The target is protein YffB from Gammaproteobacteria.

Target sequence: MTTTLYGIKNCDTVKKARKWLEENTIDYTFHDFRVDGINADMITGWLQQQPVEKLVNKRSTTWKQLSDDDKNNLSDTSAISLCVAHETLVKRPVLDHNGDIHLGFKAADYTAIFGK

Starting nanobody, numbered sequentially along the chain: EVQLLESGGGEVQPGGSLRLSCAASGFPLRAFLMSWYRQAPGKQREWVSTIDRSGNTLYAESVKGRFTISRDNAKNTLYLQMSSLRAEDTAVYYCAKGANVVSDDGDSGPSWGQGTLVTVKP

A model of the two together, with the target as the first chain:
Amino acid sequence: MTTTLYGIKNCDTVKKARKWLEENTIDYTFHDFRVDGINADMITGWLQQQPVEKLVNKRSTTWKQLSDDDKNNLSDTSAISLCVAHETLVKRPVLDHNGDIHLGFKAADYTAIFGK
Amino acid sequence: EVQLLESGGGEVQPGGSLRLSCAASGFPLRAFLMSWYRQAPGKQREWVSTIDRSGNTLYAESVKGRFTISRDNAKNTLYLQMSSLRAEDTAVYYCAKGANVVSDDGDSGPSWGQGTLVTVKP
């Protein structure tokens, strides 16, 4: 039984998710993209369960600053490459709970996931 | 019913070549991101290569230049052409079906085949 939370340490939604997990006494590992890395293996694994359209955060400043070519020609493989190059494109946090992948944080969703 | 059936594994000398096949049924291959993974004994499963719905490909650094992913949409079959094989390529190879952006059918867990063993002799 494993729980891993992926994200960027200083991201507000990641901080909220970590606080929720700690207040509810959930054992978890935090994977910080900027310390522990991000690679194509991780992104491809998440794409087994979550489509690119949900995984890529099109509301992010990073997305808005991409070239028109990158935005208009987005494919599954170009999304993988862009997320590896620009970790802030990943919808954060990513929760891997016993192999089930969840994107973003809402307390109600986590309450349901962990049975609290 | 989604099924993935890998074949083409076997024993090969270092520097040799093999072509793996993954016959898919229950879904059109062209509509999904398709990947190869491998797992050596006692090691974690490792991503090898991906071909997306548009035919674009991506490779793990350890296999880049030696392996080629491809598909035949008419036969609904995914391939992995392996060349310049090394002892560290010894593993069970799995194909995997990714999520569909248009219809996320909600299947729990990844869709995997049963695997095909590749052994590169020392």

All structures and binding outcomes here are computed, and none has been measured.

## Variant 1: positions 35, 52, 99 and 101

The binder takes aspartate in place of Ser35, glycine in place of Asp52, leucine in place of Ala99 and glutamate in place of Val101, and predicted affinity falls. Originally, Ser35 grazes target Thr44 and Gln48, while Asp52 in CDR2 hydrogen-bonds to target Ser75 and Thr77. In CDR3, Ala99 shares a backbone hydrogen bond with target Leu47, and Val101 rests against target Pro51 and Glu53. The variant cannot be placed reliably, and no single replacement can be blamed. The starting design remains the current lead.

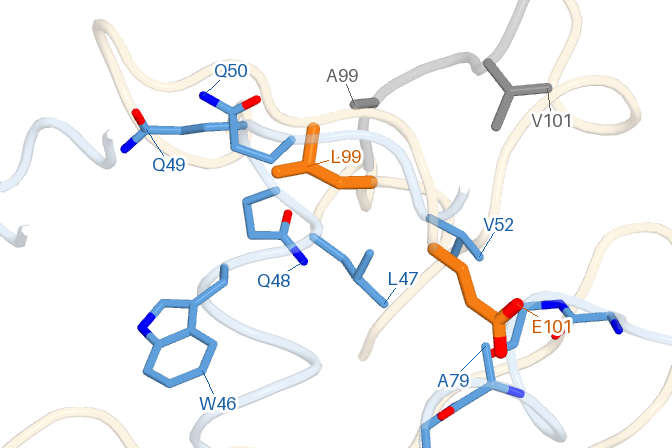
Leucine in place of Ala99 and glutamate in place of Val101, overlaid on the earlier pose near target Leu47, Gln49 and Gln50, with old side chains gray, new ones orange and target residues blue. Throughout, dashed lines are the polar contacts of just the one model drawn; a bond that most other predictions lack is treated as absent in the text.

## Variant 2: position 52

Leucine in place of Asp52 gives a predicted loss. The aspartate lies against target Asp76 and Thr77, hydrogen-bonding to Ser75 and to Thr77's side chain and backbone. Leucine's hydrocarbon side chain cannot form such bonds, which may explain why no dependable complex emerges.

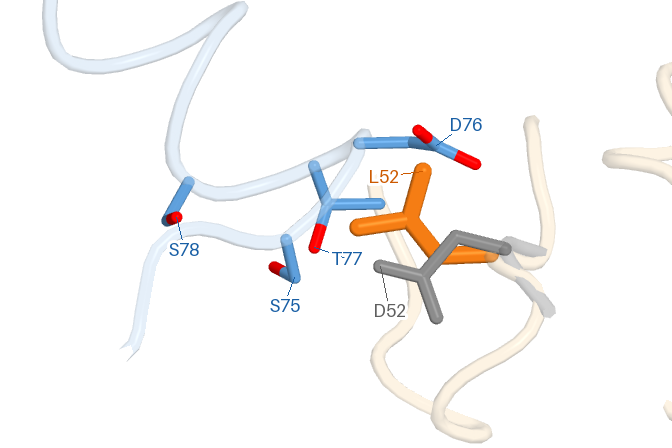
Leucine in place of Asp52, overlaid on the earlier pose beside target Ser75, Asp76 and Thr77.

## Variant 3: position 100

With valine in place of Asn100, predicted binding is weaker. This CDR3 asparagine only brushes target Pro51, and the variant's placement is uncertain, so contacts do not explain the loss.

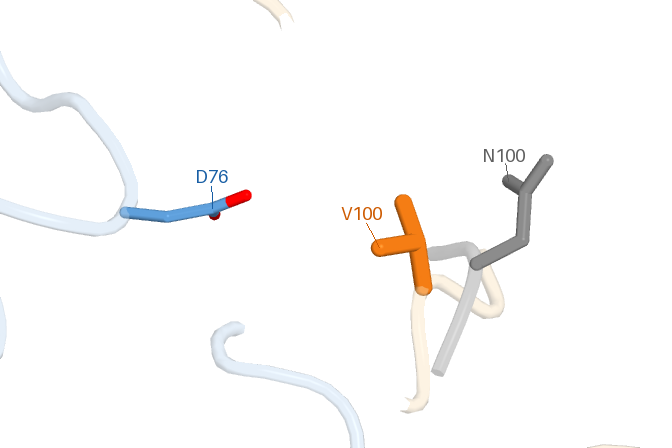
Valine in place of Asn100, with target Asp76.

## Variant 4: positions 33, 35, 58 and 99

Phenylalanine in place of Leu33, threonine in place of Ser35, tryptophan in place of Leu58 and proline in place of Ala99 together lower predicted affinity. In the current lead, Leu33 in CDR1 meets target Asp76, and Leu58 in CDR2 meets target Thr77 and Ile80. Aromatic rings might crowd these spots, and proline could disturb the backbone bond to target Leu47. Neither idea is tested separately, and the new contacts are unresolved.

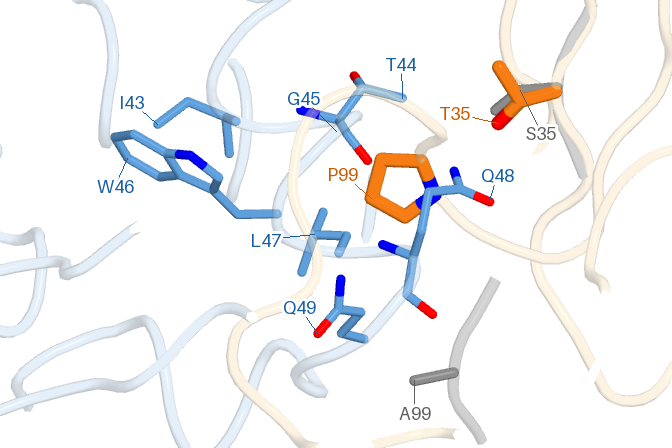
Proline in place of Ala99 and threonine in place of Ser35, overlaid on the earlier pose near target Thr44, Leu47 and Gln48.

## Variant 5: position 58

Predicted affinity falls with isoleucine in place of Leu58. Leucine's fit against target Thr77 and Ile80 gives way to an uncertain arrangement. The two side chains match in size but branch differently, suggesting that shape matters here.

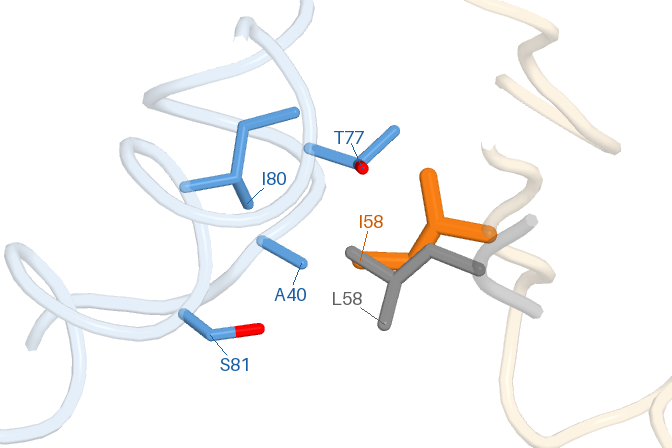
Isoleucine in place of Leu58, near target Thr77 and Ile80.

## Variant 6: position 58

Lysine in place of Leu58 weakens predicted binding. Its contacts cannot be assigned, but a flexible, charged chain plausibly suits the nonpolar surface of target Ile80 less well than leucine does.

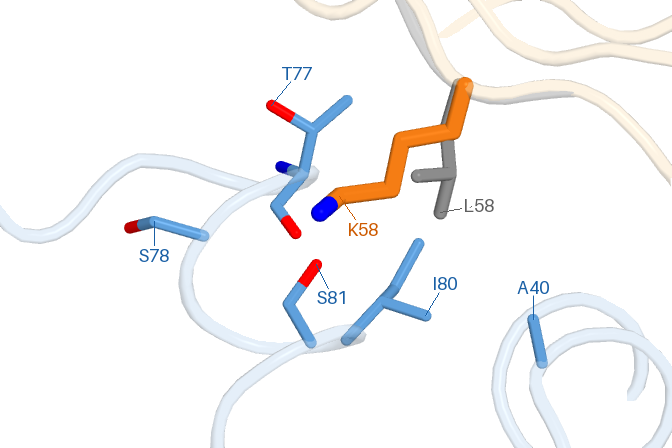
Lysine in place of Leu58, overlaid on the earlier pose near target Thr77 and Ile80.

## Variant 7: position 58

Glutamine in place of Leu58 brings a predicted loss. This neutral, polar side chain also leaves the binder without a convincing placement. Taken together, the replacements here suggest that target Thr77 and Ile80 favor both leucine's shape and its hydrophobicity.

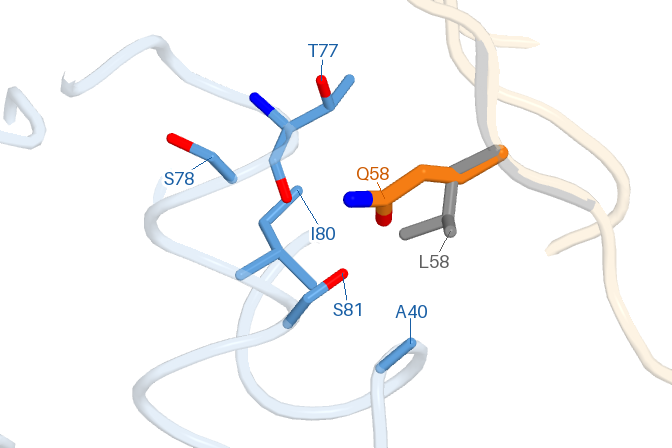
Glutamine in place of Leu58, overlaid on the earlier pose near target Thr77 and Ile80.

## Variant 8: position 105

With serine in place of Asp105, predicted affinity rises. The replacement removes a negative charge from CDR3, but neither residue keeps steady contact with the target, so contacts leave the gain unexplained. This variant becomes the current lead, and Ser105 is carried forward.

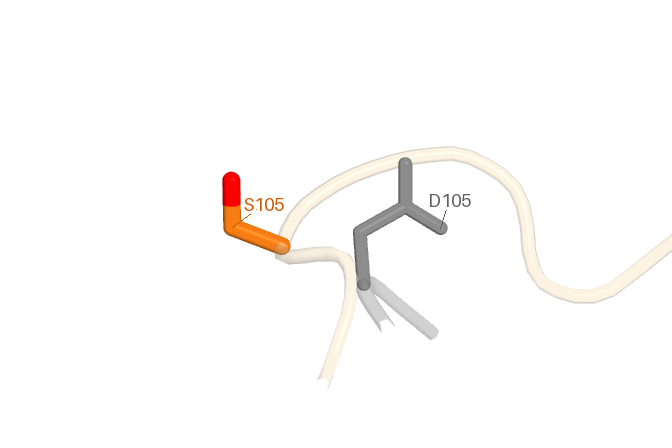
Serine in place of Asp105, with the old binder overlaid on the new pose and no target residue close enough to draw.

## Variant 9: position 52

Serine in place of Asp52 causes a large predicted loss. In the current lead, the aspartate hydrogen-bonds to target Ser75 and Thr77 and to the backbone of Asp76 and Thr77, despite Asp76's like charge nearby. The variant has no reliable binding geometry, perhaps because one short hydroxyl cannot reproduce the carboxylate's network.

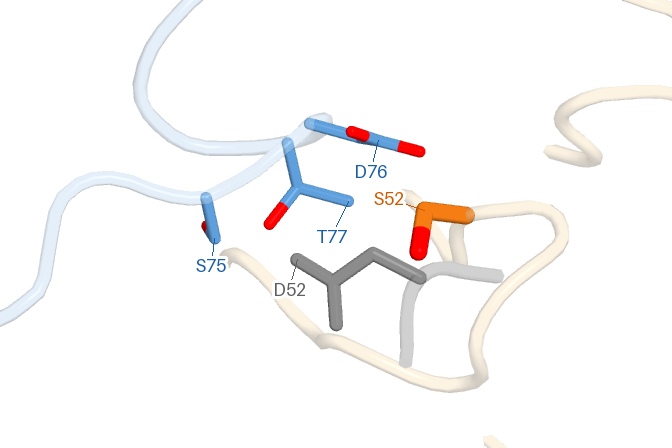
Serine in place of Asp52, beside target Ser75, Asp76 and Thr77.

## Variant 10: positions 52, 98, 100 and 101

Combining arginine in place of Asp52, alanine in place of Gly98 and tryptophan in place of both Asn100 and Val101 makes predicted binding much weaker. The aspartate's hydrogen-bonding group is gone, and large rings replace smaller residues beside target Pro51. Either change could contribute, but no trustworthy complex is available to tell.

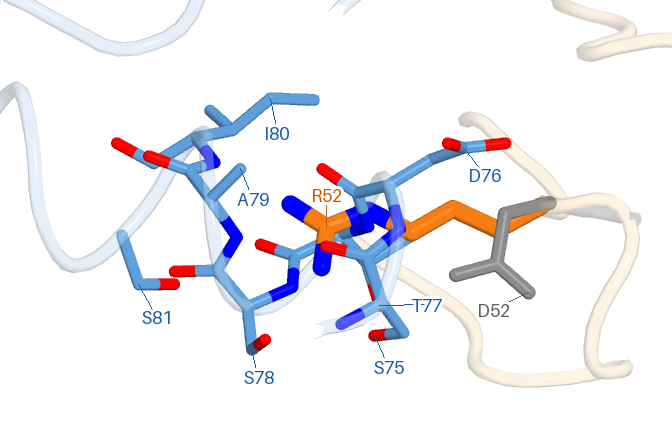
Arginine in place of Asp52, overlaid on the earlier pose near target Ser75, Asp76 and Thr77.

## Variant 11: position 98

Proline in place of Gly98 leaves predicted affinity about the same. Glycine skims target Leu47 and Gln48, whereas proline settles against Gln48, and binder Pro110 gains contact with target Gln49. Meanwhile, binder Ala99 loses its backbone bond to target Leu47 and its contact with Gln50. These changes may cancel, and the replacement is not kept.

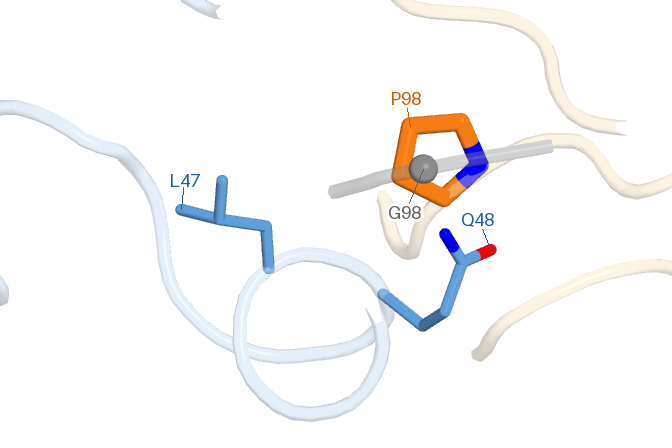
Proline in place of Gly98, beside target Leu47 and Gln48.

## Variant 12: position 50

With arginine in place of Thr50, predicted affinity falls sharply. This CDR2 threonine makes only glancing contact with target Thr44 and Thr77. Arginine's contacts are unresolved, but there may be too little room for a long, charged side chain.

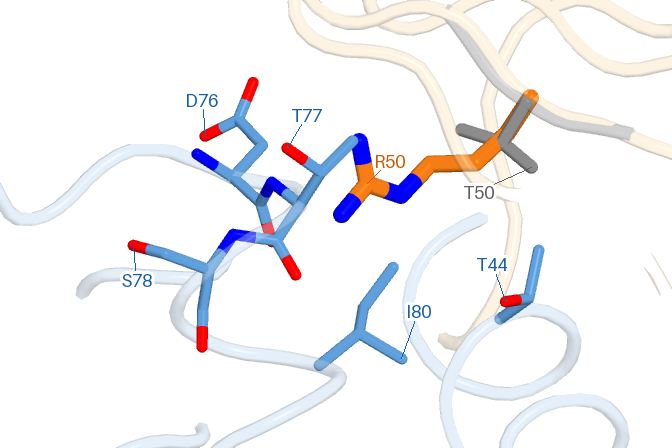
Arginine in place of Thr50, overlaid on the earlier pose near target Thr44 and Thr77.

## Variant 13: position 53

Tyrosine in place of Arg53 produces a large predicted loss. In the current lead, this CDR2 arginine forms salt bridges with target Glu53 and Asp76. Neutral tyrosine cannot balance those acids, a likely reason the binder no longer finds a well-defined position.

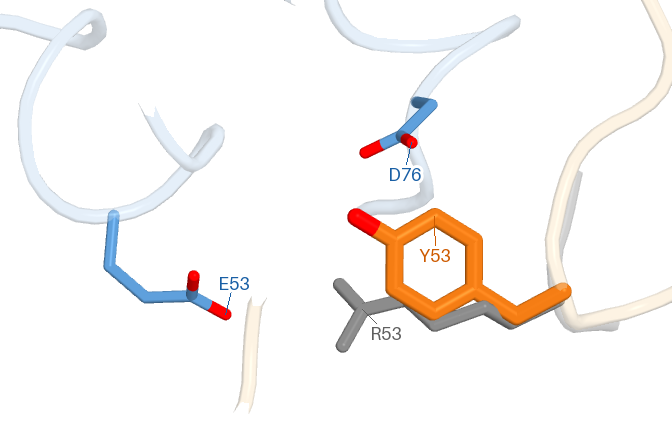
Tyrosine in place of binder Arg53, near target Glu53 and Asp76.

## Variant 14: position 57

Leucine in place of Thr57 weakens predicted binding. Both residues at this CDR2 position merely graze target Thr77, so the contacts offer no explanation.

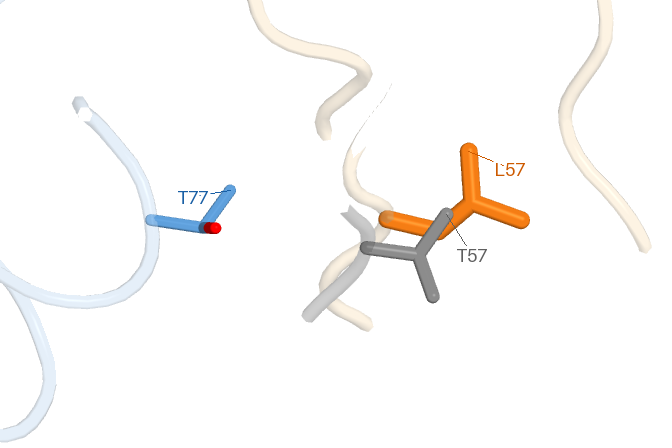
Leucine in place of Thr57, beside target Thr77.

## Variant 15: position 52

With lysine in place of Asp52, predicted affinity falls steeply. A positive charge might seem suited to target Asp76, yet the variant cannot be positioned with confidence. Lysine's charged amine cannot accept hydrogen bonds, suggesting that aspartate's bonding geometry matters more than relieving the repulsion.

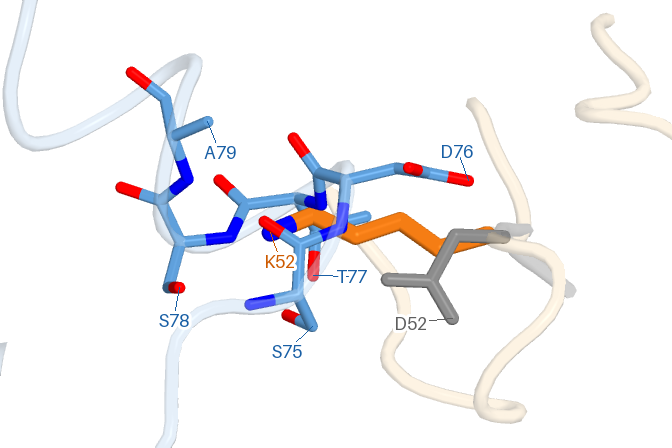
Lysine in place of Asp52, overlaid on the earlier pose near target Ser75, Asp76 and Thr77.

## Variant 16: positions 52, 53, 58 and 98

Glutamate in place of Asp52, serine in place of Arg53, phenylalanine in place of Leu58 and leucine in place of Gly98 give a large predicted loss. Together they lengthen the hydrogen-bonding acid, remove the salt-bridging arginine and add bulk near target Ile80 and Gln48. The resulting interface is uncertain, and their effects cannot be separated.

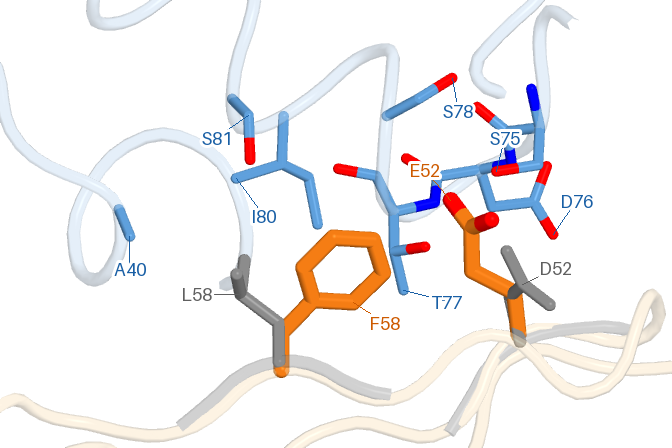
Glutamate in place of Asp52 and phenylalanine in place of Leu58, overlaid on the earlier pose near target Asp76, Thr77 and Ile80.

## Variant 17: positions 56, 98, 99 and 101

With glycine in place of both Asn56 and Ala99, and proline in place of both Gly98 and Val101, predicted binding is much stronger. The binder shifts on the target. Pro98 lies against target Thr44 and makes a backbone hydrogen bond to Gln48. Pro101 meets target Asp41 and Met42, where valine met Pro51 and Glu53. Binder Gly99 gives up alanine's backbone bonds to target Leu47 and Gln48, and Gly56 loses asparagine's bond to target Ser75.

Elsewhere, binder Phe32 gains contact with target Gln48, and Leu33 with target Thr44 and Leu47, while framework Trp47 leaves target Ala40, Asp41 and Thr44. Rigid prolines and a flexible glycine may let CDR3 follow the target's helix more closely. Pro98 alone made little difference, so the credit belongs to the set. All four replacements enter the current lead.

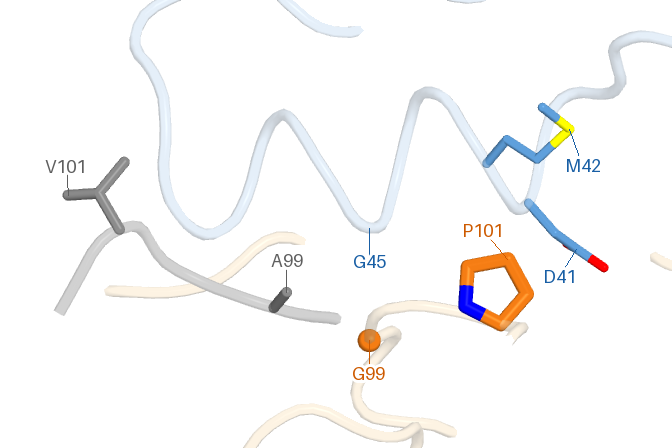
Glycine in place of Ala99 and proline in place of Val101 near target Asp41, Met42 and Gly45, with the old binder overlaid on the new pose.

## Variant 18: position 109

Lysine in place of Gly109 leaves predicted binding essentially unchanged. Neither residue at this CDR3 position touches the target consistently, which fits the result. The current lead keeps glycine.

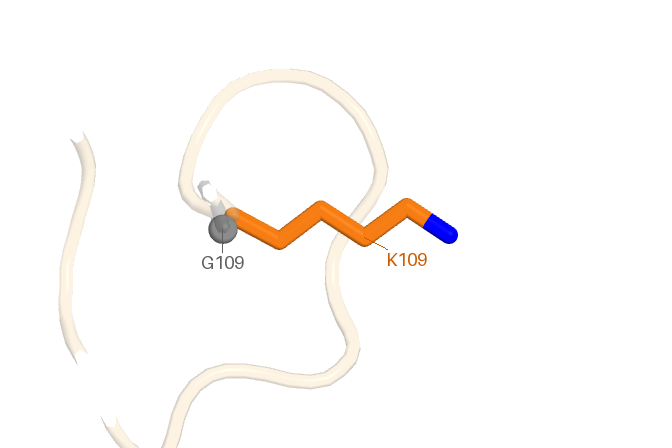
Lysine in place of Gly109, with no target residue close enough to draw.

## What the predictions favor

The best design is variant 17, carrying Gly56, Pro98, Gly99, Pro101 and Ser105. It shows a large predicted gain over the start, with a moderately confident modelled interface.

Final sequence: EVQLLESGGGEVQPGGSLRLSCAASGFPLRAFLMSWYRQAPGKQREWVSTIDRSGGTLYAESVKGRFTISRDNAKNTLYLQMSSLRAEDTAVYYCAKPGNPVSDSGDSGPSWGQGTLVTVKP

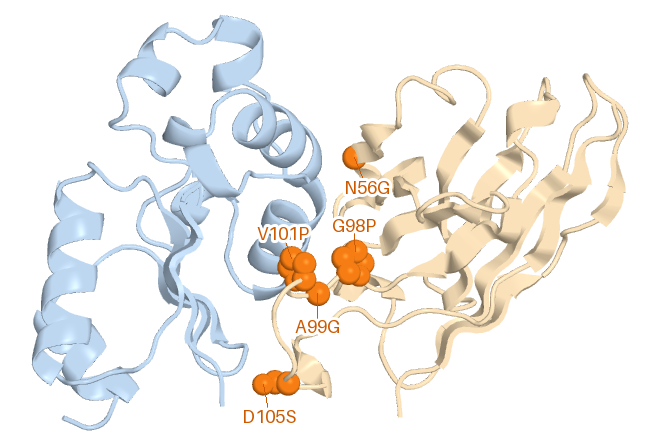
The final complex, with the target pale blue, the binder pale orange and side chains that differ from the start as orange spheres.

The predictions favor three CDR2 anchors: aspartate at 52 to hydrogen-bond with target Thr77, arginine at 53 to pair with target Asp76, and leucine at 58 to cover target Thr77 and Ile80. Along the target helix from Asp41 to Gln48, they favor Pro98, Gly99 and Pro101, introduced together with Gly56. Binder Phe32 and Leu33 add nonpolar contact there, and framework Tyr37 hydrogen-bonds to target Asp41, though none of these three is tested alone.

They also favor serine over aspartate at 105, and disfavor leucine at 57 and, in the starting pose, valine at 100, all without a clear structural reason. Above all, they argue against putting arginine at 50, removing the positive charge at 53, altering leucine's shape or polarity at 58, or replacing Asp52, even with a charge that looks complementary.